Mutational analysis of a minibinder against ScpB

The target was the SMC-Scp complex subunit ScpB from Actinomycetota, possibly a single domain of it: MPDYPDATLTAPLEALLLMATEPLSALELAQAVEVPVAEVTAALEMLARFYDDTGRGFELRHVGQGWRFYTRAEHADLIGRWVMEGQQAKLSQAALETLAVVAYLQPISRSRVSGIRGVNVDGVMRTLVTRGLVEEAGSSEETGAMLFRTSAVFLEKMGFTSLDDFPPIAPYLPEASLLEAELAGQAEALARDDASTHPAHEAALPHNKEDA

The starting minibinder had the sequence: SKLYKEARKLNLELMKEVIEFFFSYNAFRSTPFGPAIPPERSEEEYEDYKELFFMILLLAYMLENGESEEKIEKMMEIAEKKREKIRRRRRRR

The predicted pose of the binder on its target:
Amino acid sequence: MPDYPDATLTAPLEALLLMATEPLSALELAQAVEVPVAEVTAALEMLARFYDDTGRGFELRHVGQGWRFYTRAEHADLIGRWVMEGQQAKLSQAALETLAVVAYLQPISRSRVSGIRGVNVDGVMRTLVTRGLVEEAGSSEETGAMLFRTSAVFLEKMGFTSLDDFPPIAPYLPEASLLEAELAGQAEALARDDASTHPAHEAALPHNKEDA
Amino acid sequence: SKLYKEARKLNLELMKEVIEFFFSYNAFRSTPFGPAIPPERSEEEYEDYKELFFMILLLAYMLENGESEEKIEKMMEIAEKKREKIRRRRRRR
């Protein structure tokens, strides 16, 4: 029978680790619970062993300079299906297709999105706006129609802080040498650069015009 | 042109796949608990889709600037090869 950790120290540490979205250092934890770092480190190591010994579905790992809870790799397929099913249940295929059109062609009017999709998009556009994935981007100077773009929330869900994480597209303007280099293999190198593409709003801008 | 229409259709299909991947990947990583999959493996797949997203943006730029059909066709082939490479890796793992 595994020994139970002394809850006086381990329970507060578990509470802090449970709420953390980033690894927490032993120093940060020690300051928060007002206990010497050496004692906190020993408690964390004991907790990690306790979770391992008792077959929890999660583990406590020392990663870099900090400590964090992780689900165990043996449950990765189960968790992946659960998360992916939840995401699909929240966004219908119609909403996903509509979002792709906005992301690709922003800034874009509702009527233009509808024309590309071949169906009425009022309901799915309202859903995307309500969820904060799509936002109004001003009015077309030519028609006065409301234009839409993807939001900062969309970029967060894509995992980007900005499109600066992608190479700027302007240096890849159609030059024979650049395209030939890409066809000869440099395209893979350019595609793997850590340079940025600006927010989805700017994805339209580098091509031919200011996005409003 | 017919080729431009096909390229736009491909880009929309690829954009859907890219969004679906990143939304699921980052939903998985946004829980209080970290990812169950080893970080080095997740980073490889993440980089693959990041490269595919860049190819989508580049092809879109080429289409807007009226690039030759020969260049458009070659860029489509590169993007499709990348998608197939990604799908092949998934089947092996």

All structures and binding outcomes here are predictions, with no experimental measurements behind them.

The first variant combined N26->K in binder helix 1 with F54->L and A60->L in helix 2. N26 had hydrogen-bonded to the target backbone at K157 and M158, F54 had rested on target P167 and Y172, and A60 on target Y104. The variant was predicted to bind far more weakly than its parent, the starting design, which was retained. No reliable pose emerged, so the loss could not be traced to any one mutation.

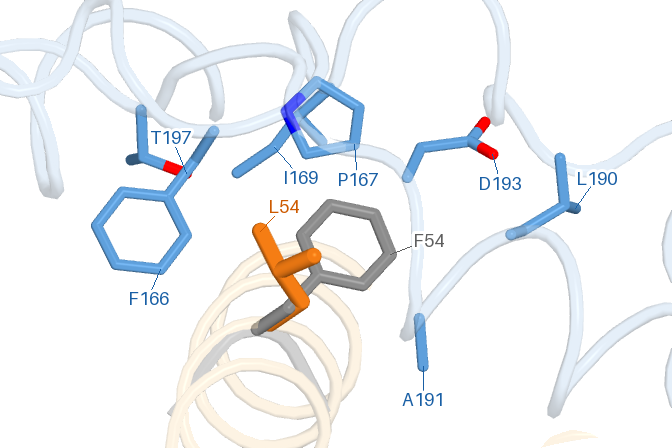
F54->L laid onto the parent's pose near target F166, P167 and I169, with the old side chain gray, the new one orange and target residues blue. Each close-up shows one of several predicted models, with close polar atoms joined by dashes; some don't hold up in repeat predictions, and the text doesn't count them.

The next variant carried K16->R in helix 1 with E51->R and F54->M in helix 2. K16 had touched target L96, hydrogen-bonded to Q93 and formed a salt bridge with E97; E51 had no steady partner, and F54 lay against target P167 and Y172. Relative to the parent, these mutations made a poorer predicted binder and were dropped. R16 merely touched target E97, R51 remained free, and M54 met target F166 and L179. Losing the lysine's polar bonds may have contributed.

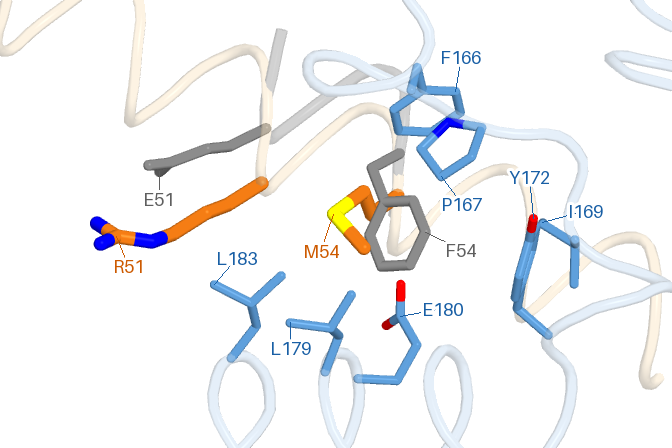
F54->M and E51->R, with target F166, Y172 and L179.

Y46->N replaced a helix 2 tyrosine that only grazed target G159 and F160. Its computed effect was to reduce binding sharply, and the parent was kept. The variant could not be placed confidently on the target, and the tyrosine's faint contacts did not explain so large a loss.

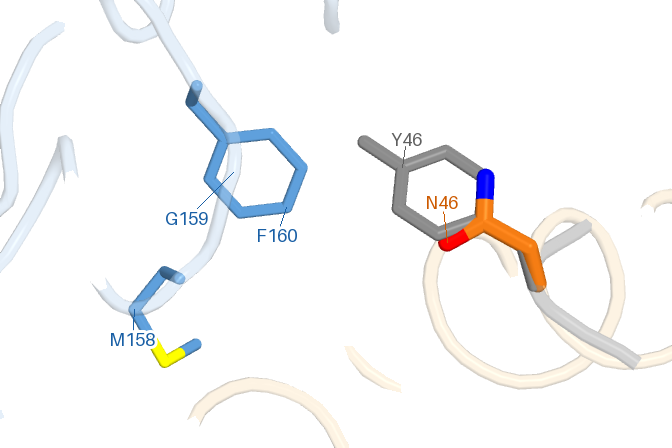
Y46->N laid onto the parent's pose, beside target M158, G159 and F160.

R8->Y changed a helix 1 arginine that had scarcely reached target Y104. Set against the parent, the variant was predicted to bind far more tightly, and it became the new parent. Y8 lay against target Y104, L105 and I116, hydrogen-bonding to R112 and, through its backbone, to Y104. A neutral ring with a hydroxyl probably suited this partly nonpolar patch better than a positive charge near target R112.

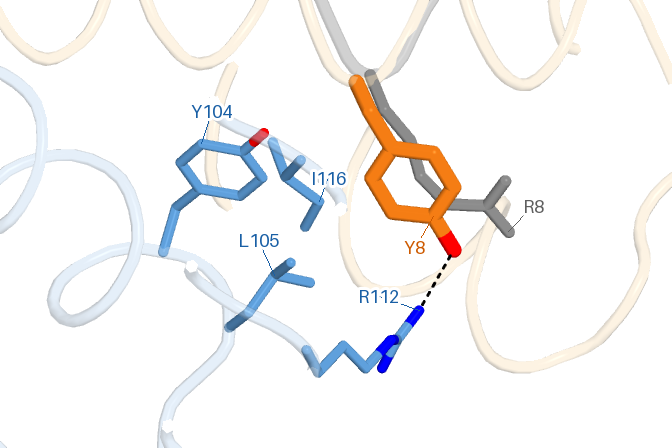
R8->Y among target Y104, L105, R112 and I116.

L12->T in helix 1 came with F33->P and P35->V in the following loop. L12 had contacted target E97 and V101, F33 had brushed target T21, and P35 had rested on target F69 and Y70. The combination was modelled as favorable for binding and was carried forward. T12 kept the leucine's partners and added a hydrogen bond to target Y104. P33 and V35 made only light contact, but binder G34 gained a backbone hydrogen bond with target T71. Either bond could have helped, though no mutation was tested alone.

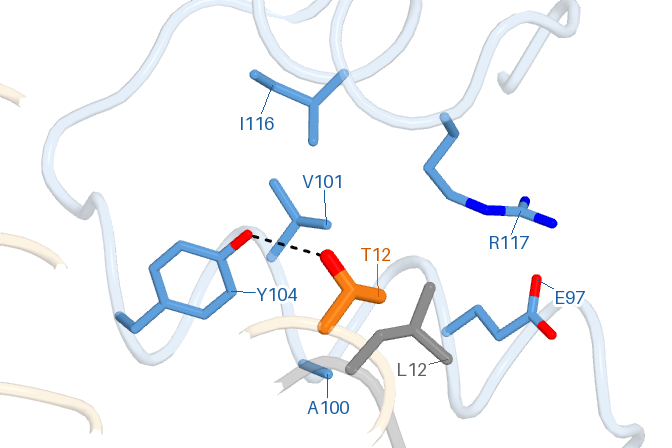
L12->T, with target E97, V101 and Y104.

F23->L and F28->H in helix 1 were joined by E64->R in helix 2. F23 had nestled among target L99, F154, K157 and M158, and F28 against target G80, V83 and M84; E64 had touched target L105 and formed a salt bridge with R112. In the calculations, the set appeared to compromise binding, and it was discarded. L23 retained only target K157, H28 met only target I79, and R64 exchanged the salt bridge for a hydrogen bond to the backbone of target L105. Reduced nonpolar burial and the charge reversal were both plausible causes.

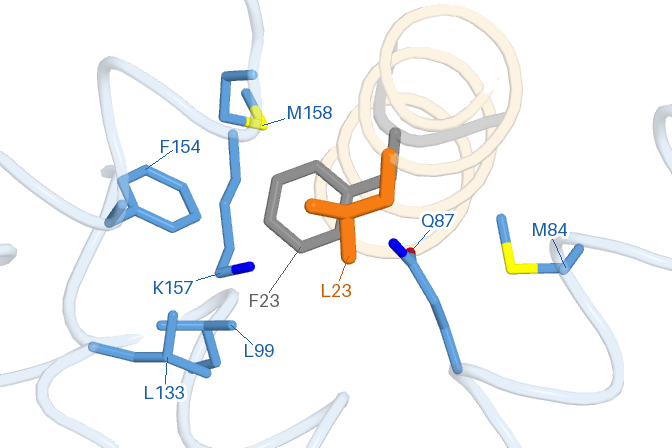
F23->L, with target L99, F154, K157 and M158.

F53->I altered a helix 2 residue lying against target F160. Binding was expected to be on par with the parent, which stayed in place. I53 still reached target F160 and added P167, suggesting that a branched hydrophobic side chain could stand in for the ring.

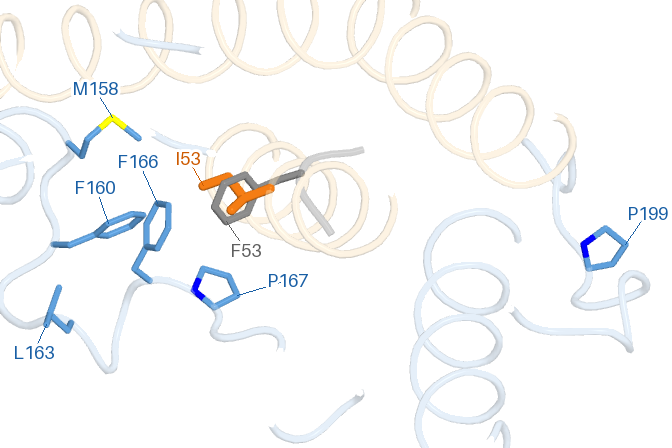
F53->I near target F160, F166 and P167.

F22->D replaced a helix 1 ring that had leaned on target M158 and F160. Relative to the parent, it made a much poorer predicted binder and was rejected. D22 kept only target M158, while binder F23 lost its hold on target K157 and M158. A carboxylate was probably costly to bury on this nonpolar surface.

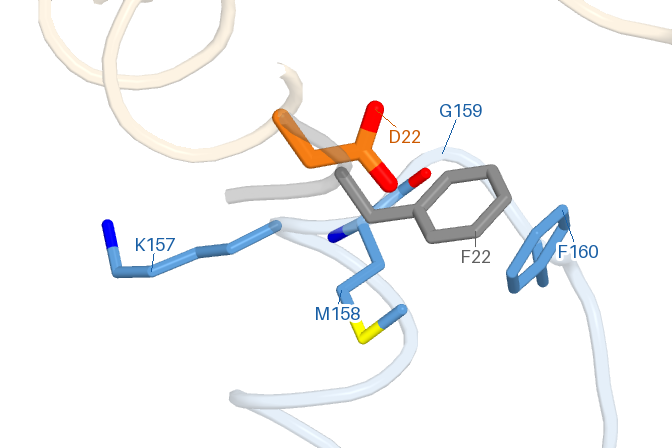
F22->D beside target M158 and F160.

Another variant combined P32->K in the loop, E51->Q in helix 2 and K71->E in helix 3. P32 had contacted target T21, E51 had grazed target L190, and K71 had no stable partner. Together they did essentially nothing to predicted binding and were not adopted. K32 lost contact, Q51 met target L183, and E71 skimmed target L173 and P174, consistent with peripheral roles.

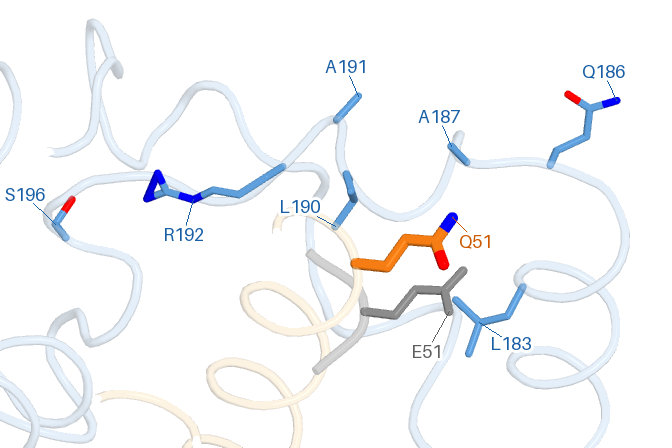
E51->Q, with target L183 and L190.

E67->F changed a binder loop residue with no lasting target contact. Variant and parent were predicted to bind about equally, so the parent remained. F67 settled on target A176 and L179, and binder L58 and Y61 also reached L179. Extra nonpolar contact in this region apparently offered little.

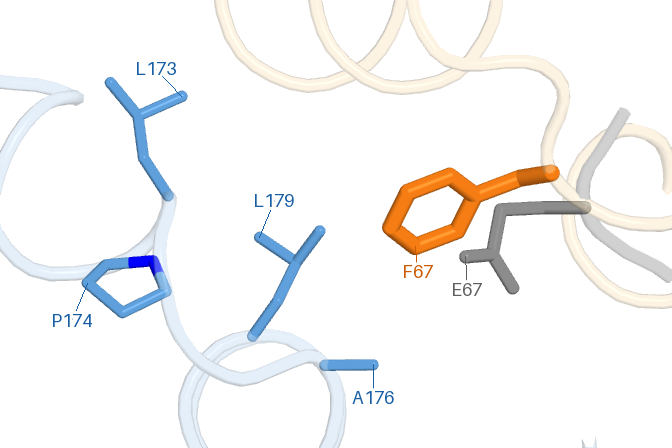
E67->F near target A176 and L179.

A60->I enlarged the helix 2 residue facing target Y104. The mutation was modelled as strongly unfavorable for binding and was set aside. I60 still touched that tyrosine, but the pose shifted and binder I56 lost contact with it. The site probably had room only for a small side chain, which would also fit the earlier variant containing A60->L.

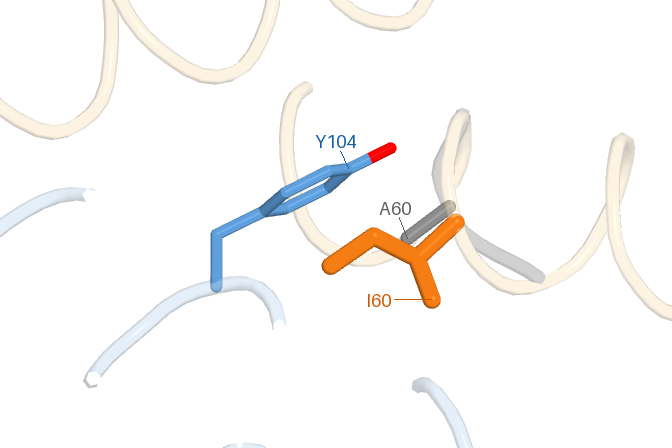
A60->I at target Y104, with the parent laid onto the new pose.

K50->A shortened a helix 2 lysine that had no steady target contact in the parent. In the calculations it appeared neutral, and it was not retained. A50 met target F166 in a shifted pose, and the lysine's charge seemed dispensable.

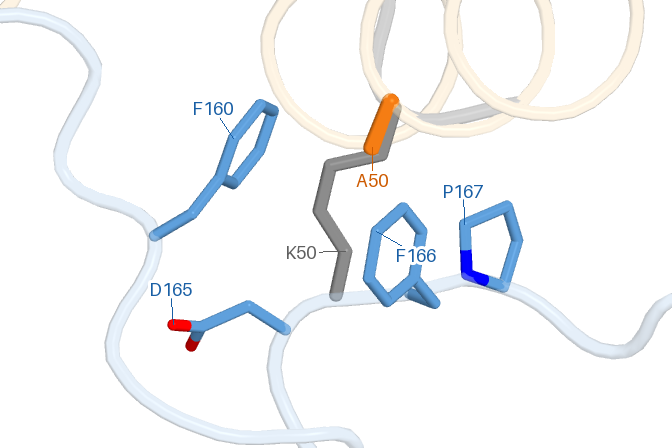
K50->A near target D165 and F166, with the parent laid onto the new pose.

G34->T replaced the loop glycine whose backbone hydrogen-bonded to those of target F69 and T71. The variant was expected to bind about as well as the parent, which was kept. T34 lost both bonds but touched target L18, while binder P33 and A36 gained contacts with target A20 and Y70, respectively. The new packing may have offset the loss.

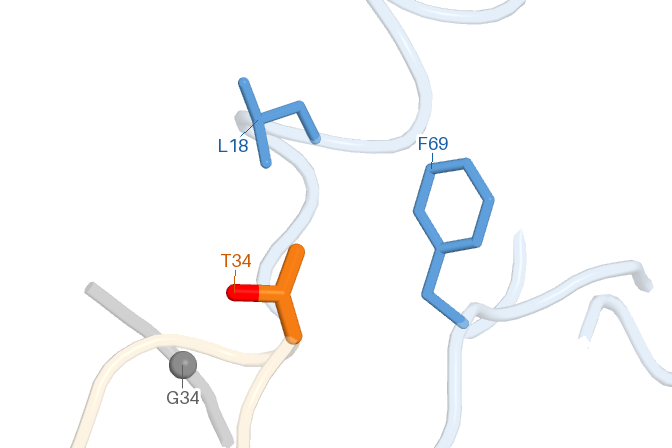
G34->T near target L18 and F69, with the parent laid onto the new pose.

Y8->L in helix 1 was combined with A36->S in the loop and I78->L in helix 3. Y8 had hydrogen-bonded to target Y104 and R112 and touched L105 and I116. The A36 backbone had bonded to target T71, and I78 had brushed target E182, L183 and L190. Relative to the parent, the mutations made a poorer predicted binder and were dropped. L8 kept target Y104 and I116 but lost L105 and R112, S36 lacked the backbone bond, and L78 had no steady partner. Given the earlier gain from R8->Y, removing the tyrosine was a likely contributor, though it was not isolated here.

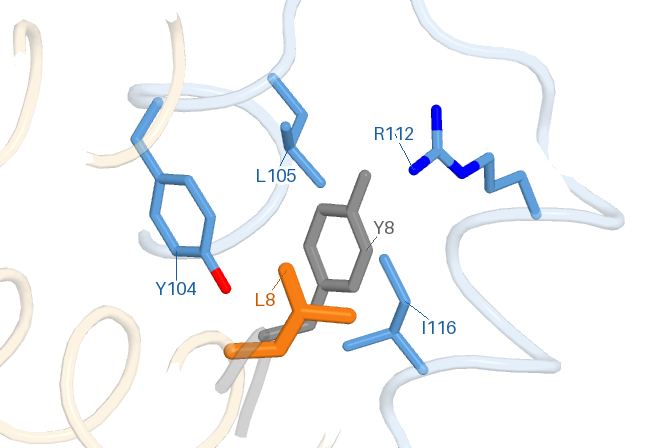
Y8->L among target Y104, L105, R112 and I116.

F54->K replaced the helix 2 ring that now rested on target I169 and Y172. It did essentially nothing to computed binding, and the parent stood. K54 only grazed target E202, while binder L58 and I78 gained contacts with target L179 and A187, respectively. The ring thus seemed dispensable in this parent, hinting that the early variants altering F54 had suffered from their other mutations.

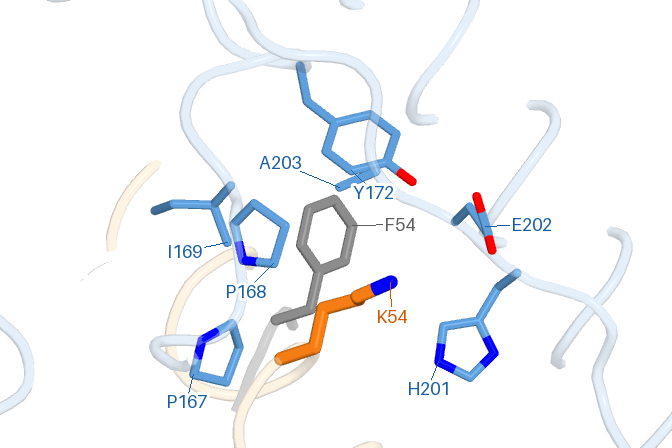
F54->K, with target I169, Y172 and E202.

The best design overall carried R8->Y, L12->T, F33->P and P35->V. It had a confidently modelled interface and was predicted to bind far better than the starting design. Its sequence was: SKLYKEAYKLNTELMKEVIEFFFSYNAFRSTPPGVAIPPERSEEEYEDYKELFFMILLLAYMLENGESEEKIEKMMEIAEKKREKIRRRRRRR

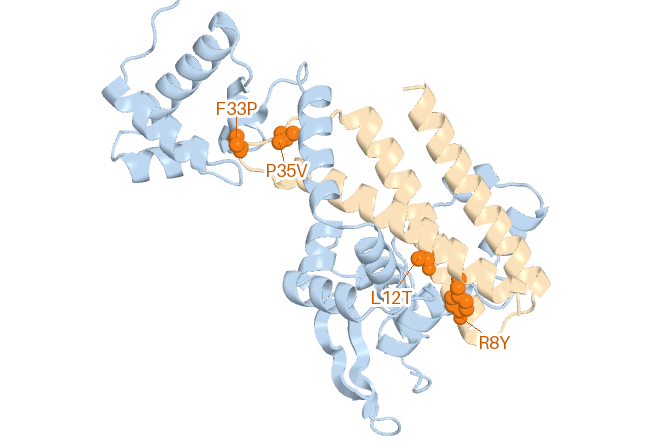
The final complex, with the target pale blue, the binder pale orange and the side chains that differ from the start as orange spheres.

Taken together, the predictions favored a binder anchored by helix 1. They preferred tyrosine at position 8, reaching target L105, R112 and I116, and large nonpolar side chains at 22 and probably 23, against target F154, M158 and F160. Binder M15 and I19 extended this nonpolar face but were never varied. Around target Y104 they favored a small residue at 60, and threonine at 12 as part of a set with P33 and V35. Binder K16, N26 and E64 supplied polar bonds that seemed worth keeping, although that evidence came from combined mutations. Positions 34, 50, 53, 54 and 67 tolerated the substitutions tried singly. The predictions argued most clearly against a negative charge at 22, added bulk at 60 and, for reasons the contacts did not reveal, asparagine in place of Y46.